Charged side chains are costly to bury unless they find a partner, while nonpolar ones favor being covered. This site presents both: an antibody must accommodate acids and bases interspersed with leucines and aromatic rings. The target is a dinitrogenase iron-molybdenum cofactor biosynthesis domain-containing protein from Thermoanaerobacterium thermosaccharolyticum. Every structure here is modelled, and every binding outcome is a prediction from those models rather than a measurement.

Target sequence: MSIRVAVASSDGKFINSHFGRTKSFLIFDVENKKYKFIEKRENNPACYFGEHTYEGMEKSIELISDCNAIIASRIGIGAATLLIKNGIHPYEVVGFINDVLDQFASKIDEKAII

Starting antibody Fv: VH: EVQLVESGGGLVQPGKSLKLSCEASGFTFSNSKMHWVRQAPGRGLESVAYIDFDGSSKKYADAVKGRFTVSRDNAKNLLFLQMNILKSEDTAMYYCARKHRGYLYWGQGTMVTVSS VL: DIQMTQSPSSLPASLGDRVTINCQASQDIRKFLNWYQQKPGKAPKLLIYYADRLGDGVPSRFSGSGSGRDSSFTISSLESEDIGSYYCQQYLESLRTFGPGTKLEIK

Modelled complex:
């Protein structure tokens, strides 16, 4: 069984992007304590140019609606609420993508035992 | 198991009103965006209405704006469509649909026939 | 509204055939596109979401591709249970729109 994870990153190496301002999501599949890159998805940020819209946030969430989780450096309370309602678990983490995904993949496997 | 059961359809004269209901079970209704979609006999699918989690955002097809109102009761797991000033072109099977992962999960529909 | 078209409108085919249905949008919808199957007298059923992802429990003979304005849906080897109508649906906007449908019949 695999899960799909979206990662908010601007450089493809480090997670330092706010969910509401990210210009792209990197998509990974996580299975058997390993992860595999799937694709990059370009995003029109909900907060671009300092503007916030519910419709813009909704479009960003729809872009990753096939994902089980989203990892970003910051996720506002409103965005987190909408993500959870859409079945997408929000995680706030800063770090290198490889390190974060290694930890994430290990943690998810442990939860499957309980 | 996810279930959506529509009711309230029937034969009605032009200009009259009808209220459709959809009873939801098997999922957290208050966490789901909901849709009404219709299909005239022998025709394709047409979106009618959209409503977000708590009813604060609603959208309607141009053909029904000002005549139809979508609403929900999250405590009772009910979705509604109030149809006023019905026209013959509103004759269709009406489906209740739940948004899930970017796509719709559909009920079985309730038939509305608008005829003199 | 985003207008959707489909071709062909009617598609007679033989068992085992490779079947392709095309869908076009009036504007760029990226990959915000689903494919539904509807059998006579039944509600639509999801087959493909996000242009190319299989729905849960959907056989692997079904596939989708495309982005932007042009998308396609393929059945690699037609089976008798595949009779029905097929609809694409854009979901770039909250109020979704559907293609006019393709009626698939087995000869």
């Amino acid at each position: 069984m695999s899960i799909r994870v979206a990662v908010a990153s601007s450089d493809g190496k480090f997670i330092n992007s706010h969910f509401g301002r990210t210009k792209s999501f990197l998509i990974f599949d996580v299975e058997n304590k390993k992860y595999k890159f799937i694709e990059k998805r370009e995003n029109n940020p909900a907060c671009y140019f300092g503007e916030h819209t519910y419709e813009g946030m909704e479009k960003s969430i729809e872009l990753i609606s096939d994902c089980n989780a989203i990892i970003a450096s910051r996720i506002g309370i409103g965005a987190a609420t909408l993500l959870i309602k859409n079945g997408i678990h929000p995680y706030e983490v800063v770090g290198f993508i490889n390190d974060v995904l290694d930890q994430f993949a290990s943690k998810i496997d442990e939860k499957a035992i309980i | 198991e996810v279930q959506l059961v529509e009711s309230g359809g029937g034969l009605v004269q032009p200009g009259k009103s009808l209220k459709l209901s959809c009873e939801a079970s098997g999922f957290t209704f208050s966490n789901s965006k909901m849709h009404w979609v219709r299909q005239a006999p022998g025709r394709g699918l047409e979106s009618v209405a959209y409503i977000d989690f708590d009813g604060s955002s609603k959208k309607y097809a141009d053909a029904v704006k000002g005549r139809f109102t979508v609403s929900r009761d999250n405590a009772k797991n009910l979705l509604f469509l109030q149809m006023n000033i019905l026209k013959s072109e509103d004759t269709a099977m009406y489906y209740c649909a739940r948004k899930h992962r970017g796509y719709l999960y559909w009920g079985q529909g309730t038939m509305v026939t608008v005829s003199s | 509204d985003i207008q959707m078209t489909q071709s062909p409108s009617s598609l007679p085919a033989s068992l085992g055939d490779r079947v392709t249905i095309n869908c076009q949008a009036s504007q760029d919808i990226r990959k915000f596109l689903n494919w539904y199957q509807q059998k006579p007298g039944k509600a639509p059923k999801l087959l493909i979401y996000y242009a190319d992802r299989l729905g849960d429990g959907v056989p692997s003979r079904f596939s989708g591709s495309g982005s932007g304005r042009d998308s396609s849906f393929t059945i690699s080897s037609l089976e008798s249970e595949d009779i029905g109508s097929y609809y694409c649906q854009q979901y770039l906007e909250s109020l979704r729109t559907f293609g006019p449908g393709t009626k698939l019949e087995i000869k």

The prefixes H: and L: mark the antibody's heavy and light chains, each numbered sequentially; unprefixed residues belong to the target. At the start, H:Lys33, H:Lys99 and L:Lys31 form salt bridges with Glu58, Glu62 and Glu39, respectively. Each candidate is made from, and compared with, the best design so far, called the template.

## Candidate 1: L:Arg30 and L:Arg53

Problem: L:Arg30 hydrogen-bonds to the Glu42 backbone, and L:Arg53 lies near the similarly charged Arg4. What happens with phenylalanine in place of L:Arg30 and glutamine in place of L:Arg53?

Solution: The pair is predicted to be severely damaging, and the template stays. No reliable bound arrangement emerges. Phenylalanine cannot supply arginine's hydrogen bond, which may matter, but the two mutations cannot be judged separately.

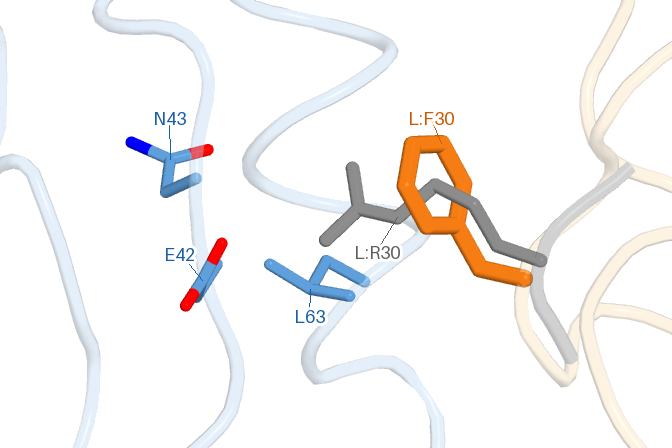
Phenylalanine in place of L:Arg30, overlaid on the template's pose near Glu42, Asn43 and Leu63, with the old side chain gray, the new one orange and target residues blue. These views use one predicted model apiece and draw its polar contacts as dashes; the text counts only contacts that most of the models share.

## Candidate 2: L:Tyr50 and L:Ser94

Problem: L:Tyr50 rests against Arg41, while L:Ser94 has no consistent target contact. How does the design fare with asparagine in place of L:Tyr50 and methionine in place of L:Ser94?

Solution: The result is a large predicted loss, so neither is kept. The model cannot place the antibody with confidence. Small, polar asparagine may cover Arg41 poorly, though methionine could also contribute.

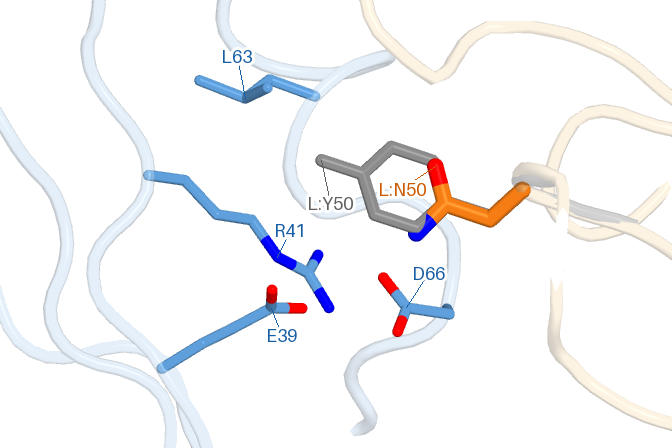
Asparagine in place of L:Tyr50, overlaid on the template's pose beside Glu39, Arg41, Leu63 and Asp66.

## Candidate 3: H:Lys59 and L:Tyr91

Problem: H:Lys59 makes no lasting target contact, and L:Tyr91 lies against Glu62. What follows from valine in place of H:Lys59 and tryptophan in place of L:Tyr91?

Solution: This candidate is expected to be a much weaker binder and is dropped. Its position on the target is uncertain. The larger ring might crowd Glu62, but its effect is not isolated.

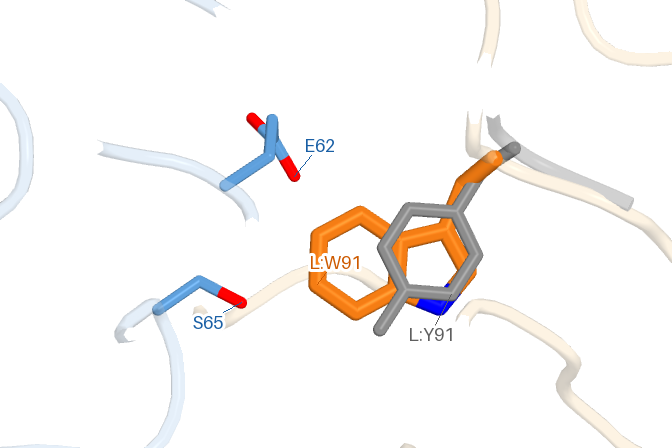
Tryptophan in place of L:Tyr91, overlaid on the template's pose near Glu62 and Ser65.

## Candidate 4: L:Arg30

Problem: L:Arg30 donates a hydrogen bond to the Glu42 backbone. What does aspartate in place of L:Arg30 do?

Solution: The predicted effect is strongly negative, and the starting design remains the template. No dependable pose is found. Aspartate is shorter, oppositely charged and unable to donate that bond, which this template may rely on.

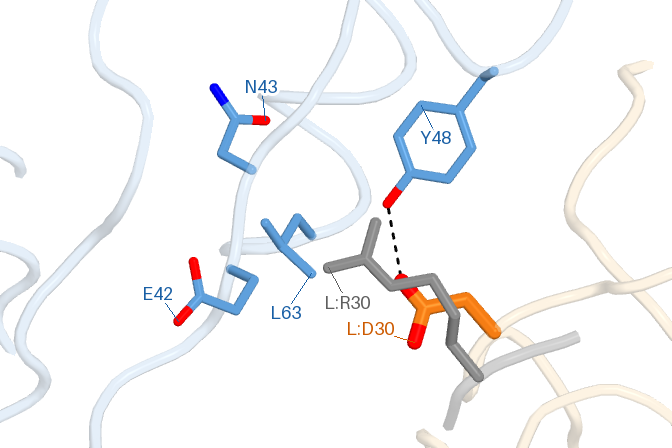
Aspartate in place of L:Arg30, with Glu42, Asn43, Tyr48 and Leu63.

## Candidate 5: H:Arg101 and H:Gly102

Problem: In the third heavy-chain binding loop, H:Arg101 leans on Asp66 and hydrogen-bonds to its backbone, while H:Gly102 grazes Glu62 and Ser65. What comes of lysine in place of each?

Solution: Together they give a large predicted gain and enter the template. H:Lys101 hydrogen-bonds to the Cys67 backbone, and H:Lys102 takes over contact with Asp66. L:Tyr49 gains a hydrogen bond to Asp66, and L:Arg53 replaces L:Lys31 as the salt-bridge partner of Glu39. Flexible, positive side chains plausibly suit this target loop's acid and backbone carbonyls, though neither lysine can be credited alone.

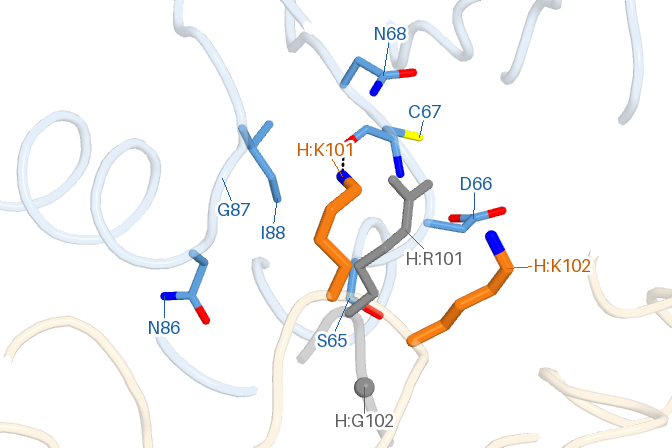
Lysines in place of H:Arg101 and H:Gly102, beside Ser65, Asp66, Cys67 and Asn68.

## Candidate 6: L:Tyr50

Problem: In this template, L:Tyr50 touches Glu39, Arg41 and Leu63. What is the effect of leucine in place of L:Tyr50?

Solution: Leucine is predicted to be advantageous and is carried forward. It keeps the Arg41 contact. Elsewhere, H:Lys99 gains a hydrogen bond to Asn86, L:Arg53 comes near Arg41, and L:Arg30 loses its bond to Glu42. A compact nonpolar group may fit the hydrocarbon stem of Arg41 better than a ring, while offering more cover than asparagine.

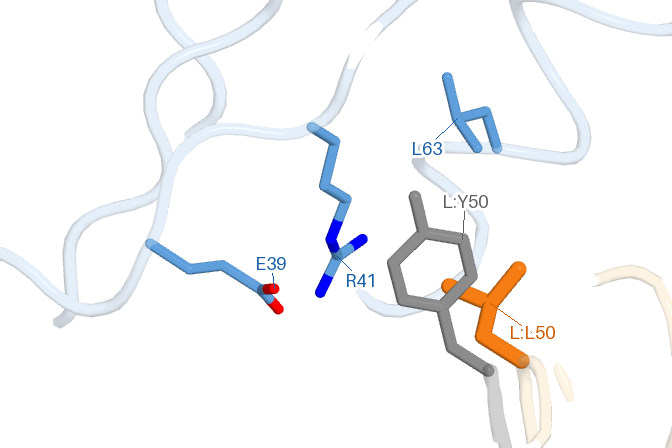
Leucine in place of L:Tyr50, with Glu39, Arg41 and Leu63.

## Candidate 7: H:Asn31 and H:Asp52

Problem: H:Asn31 sits against Lys85, and H:Asp52 has no persistent partner. How does serine in place of each perform?

Solution: The candidate is expected to be a weaker binder and is set aside. H:Ser31 still meets Lys85, and H:Ser52 stays out of contact, so the contacts do not explain the loss.

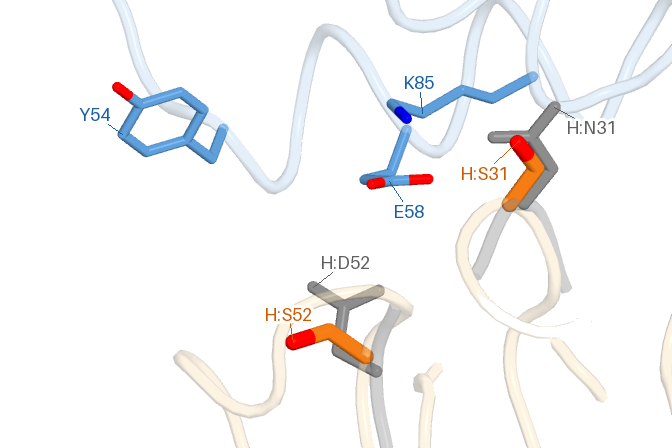
Serines in place of H:Asn31 and H:Asp52, near Tyr54, Glu58 and Lys85.

## Candidate 8: H:Asn31 and H:Asp52

Problem: With H:Asn31 against Lys85 and H:Asp52 unengaged, what about tryptophan in place of H:Asn31 and asparagine in place of H:Asp52?

Solution: The pair is predicted to be tolerated, with no clear gain, so the template stands. H:Trp31 reaches Ile84 as well as Lys85, and H:Asn52 brushes Tyr54. There seems to be room for bulk here, but no evident reward.

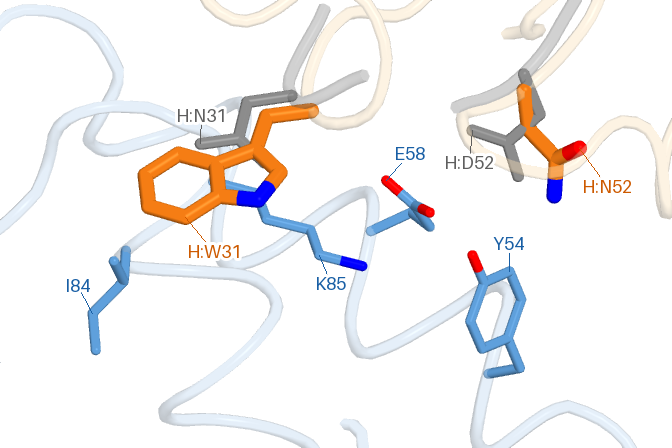
Tryptophan in place of H:Asn31 and asparagine in place of H:Asp52, with Tyr54, Glu58, Ile84 and Lys85.

## Candidate 9: H:Phe53 and H:His100

Problem: H:Phe53 covers Lys85, while H:His100 skims Lys85, Asn86 and Gly87. What results from glutamate in place of H:Phe53 and leucine in place of H:His100?

Solution: A large predicted loss rules the pair out. H:Glu53 lies near Glu58, and H:Leu100 finds no stable contact. H:Lys101 gains a hydrogen bond to the Gly87 backbone, but the bonds from H:Lys99 to Asn86 and from the H:Lys102 backbone to Ser65 disappear. Trading aromatic cover for repulsion between acids is a likely cause, although leucine may share responsibility.

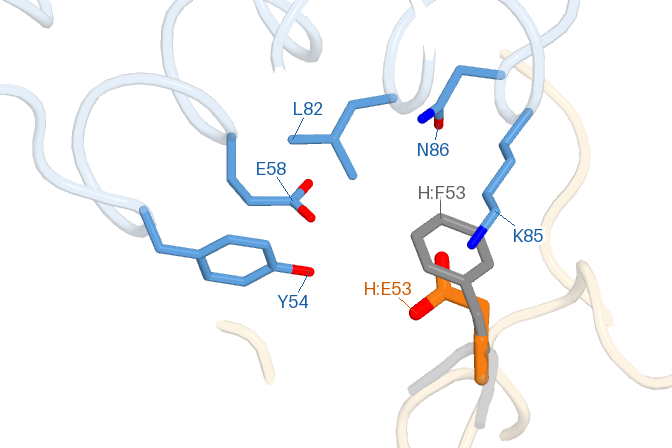
Glutamate in place of H:Phe53, among Tyr54, Glu58, Leu82 and Lys85.

## Candidate 10: L:Leu50

Problem: L:Leu50 nestles against Arg41. What happens with lysine in place of L:Leu50?

Solution: Lysine is predicted to be highly damaging, so leucine stays. The model settles on no convincing complex. Despite the acids nearby, a positive charge here probably repels Arg41 and is costly to bury.

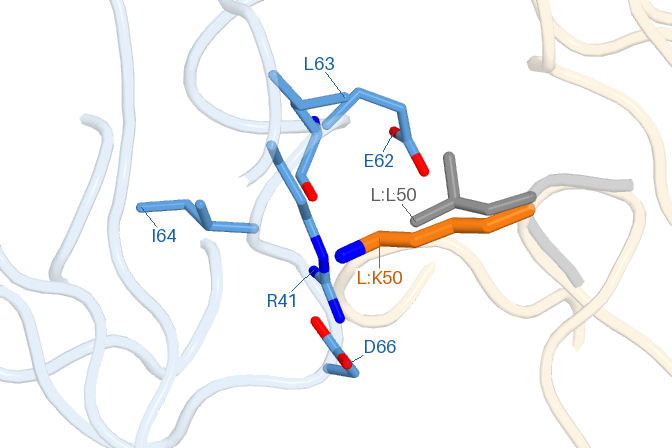
Lysine in place of L:Leu50, overlaid on the template's pose near Arg41, Glu62, Leu63 and Asp66.

## Candidate 11: L:Arg30 and L:Asp52

Problem: L:Arg30 now only grazes Glu42, Asn44 and Lys59, and L:Asp52 has no regular contact. What do aspartate in place of L:Arg30 and asparagine in place of L:Asp52 do?

Solution: The predicted effect is positive, and both join the template. L:Asp30 contacts Tyr48, L:Asp28 touches and hydrogen-bonds to the same tyrosine, and L:Phe32 meets Lys59. L:Asn52 stays clear of the target. The contrast with candidate 4 suggests that context matters: arginine had already lost its Glu42 bond here, so removing it may cost less. Asparagine may also help by offsetting the added negative charge.

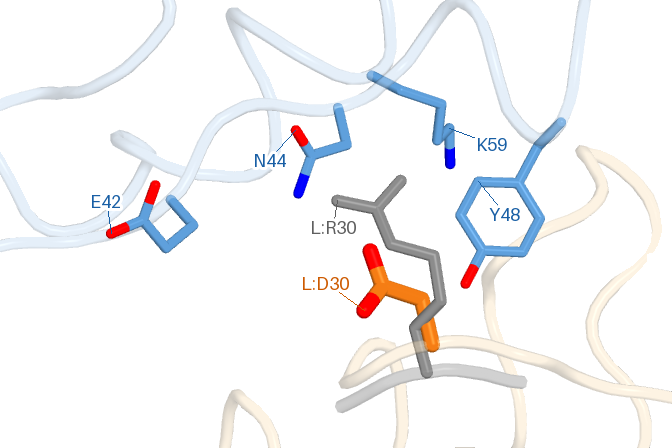
Aspartate in place of L:Arg30, with Glu42, Asn44, Tyr48 and Lys59.

## Candidate 12: L:Arg53

Problem: L:Arg53 lies along Glu39 and forms a salt bridge with it, but is also near Arg41. How does serine in place of L:Arg53 fare?

Solution: The predicted effect is neutral, and the template is unchanged. Serine hardly reaches either residue, while H:His100 gains contact with Asn86 and H:Lys101 a backbone hydrogen bond to it. Losing attraction and repulsion together may roughly cancel out.

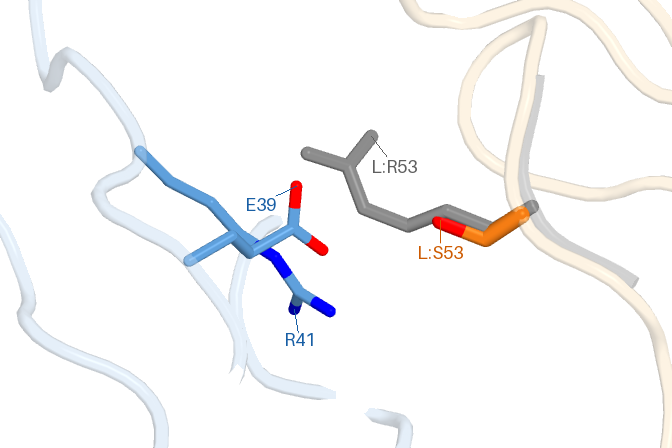
Serine in place of L:Arg53, near Glu39 and Arg41.

## Candidate 13: L:Asp30 and L:Arg53

Problem: L:Asp30 touches Tyr48, and L:Arg53 pairs with Glu39. What follows from phenylalanine in place of L:Asp30 and tyrosine in place of L:Arg53?

Solution: This candidate is expected to be a far weaker binder and is discarded. L:Phe30 contacts Cys47 and Tyr48, L:Phe32 reaches Tyr48, and L:Tyr53 hydrogen-bonds to Glu39. However, L:Asp28 loses its bond to Tyr48, and H:Lys102 its backbone bond to Ser65. Since serine is tolerated at L:53, the missing salt bridge seems an insufficient explanation; either ring may shift the fit.

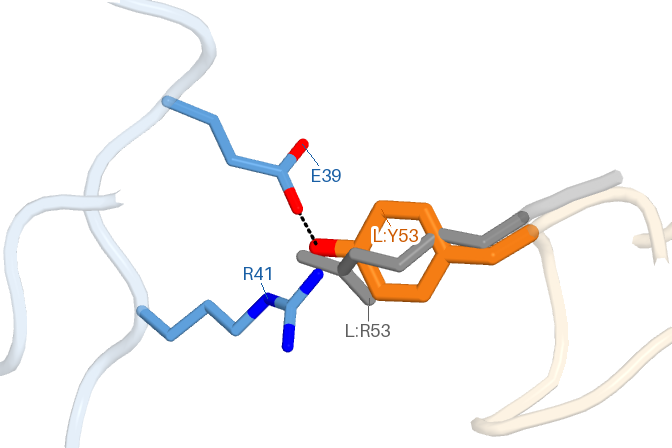
Tyrosine in place of L:Arg53, with Glu39 and Arg41.

## Candidate 14: H:Lys101

Problem: H:Lys101 hydrogen-bonds to the Cys67 backbone. What does tyrosine in place of H:Lys101 bring?

Solution: It brings a predicted loss, so lysine is retained. Tyrosine instead rests on Gly87 and hydrogen-bonds to its backbone, while H:Lys99 loses its bond to Asn86. A stiff, neutral ring probably suits the Cys67 loop less well than a flexible amine.

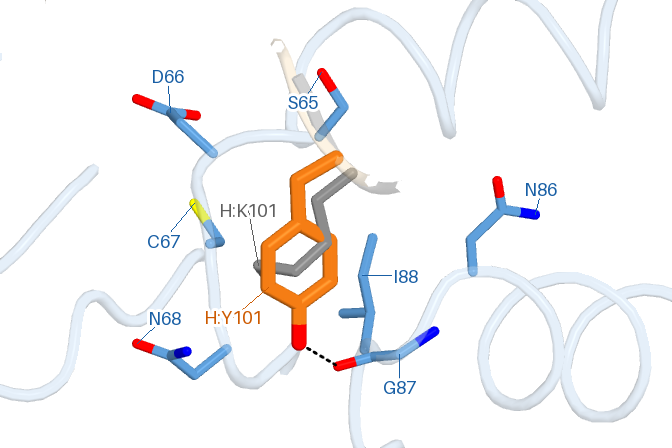
Tyrosine in place of H:Lys101, near Asp66, Cys67, Asn86 and Gly87.

## Candidate 15: H:His100 and L:Arg53

Problem: H:His100 lightly touches Lys85, Asn86 and Gly87, and L:Arg53 bridges to Glu39. What happens with glutamine in place of H:His100 and lysine in place of L:Arg53?

Solution: The mutations are predicted to be tolerated without clear benefit and are not adopted. L:Lys53 keeps both the salt bridge and the proximity to Arg41, while H:Gln100 has no firm contact. H:Lys101 gains hydrogen bonds to the Ser65 and Gly87 backbones, perhaps compensating as H:Lys99 releases Asn86 and H:Lys102 releases Ser65 and Asp66.

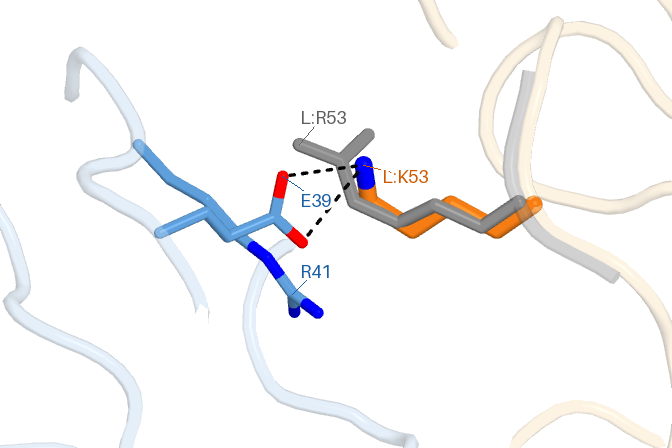
Lysine in place of L:Arg53, with Glu39 and Arg41.

## The final design

Candidate 11 is the best overall, carrying H:Lys101, H:Lys102, L:Asp30, L:Leu50 and L:Asn52. Its interface is modelled with confidence, and it is expected to be a much stronger binder than the starting design.

Final sequences: VH: EVQLVESGGGLVQPGKSLKLSCEASGFTFSNSKMHWVRQAPGRGLESVAYIDFDGSSKKYADAVKGRFTVSRDNAKNLLFLQMNILKSEDTAMYYCARKHKKYLYWGQGTMVTVSS VL: DIQMTQSPSSLPASLGDRVTINCQASQDIDKFLNWYQQKPGKAPKLLIYLANRLGDGVPSRFSGSGSGRDSSFTISSLESEDIGSYYCQQYLESLRTFGPGTKLEIK

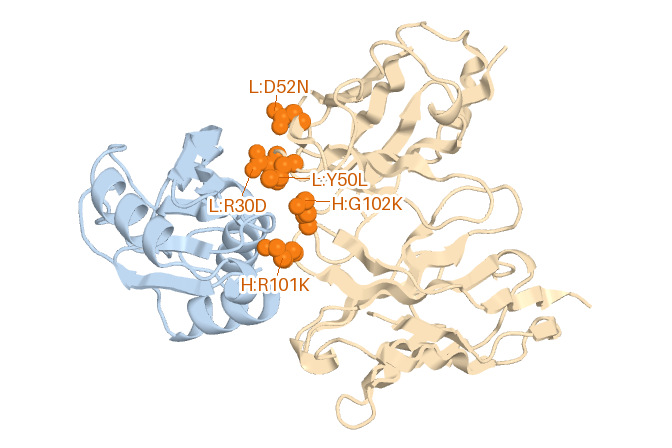
The final complex, with the target pale blue, the antibody pale orange and side chains that differ from the start as orange spheres.

## What this target wants

The predictions favor flexible, positive side chains facing the target's acids and loop backbone. H:Lys33 and H:Lys99 pair with Glu58 and Glu62, though neither was varied, and H:Lys101 and H:Lys102 engage Ser65 through Cys67, with L:Tyr49 also bonding to Asp66.

They favor uncharged cover elsewhere: compact L:Leu50 against Arg41 and Leu63, H:Phe53 over Leu82 and Lys85, and L:Phe32 and L:Tyr91 along the helix bearing Glu62. L:Asp28, L:Asp30 and L:Leu92 meet Tyr48, but aspartate at L:30 is favored only in the later template, alongside L:Asn52. L:53 accepts arginine, lysine or serine.

The predictions argue against lysine at L:50 and tyrosine at H:101. From paired mutations, they also caution against an acid at H:53, asparagine at L:50, tryptophan at L:91 and phenylalanine at L:30.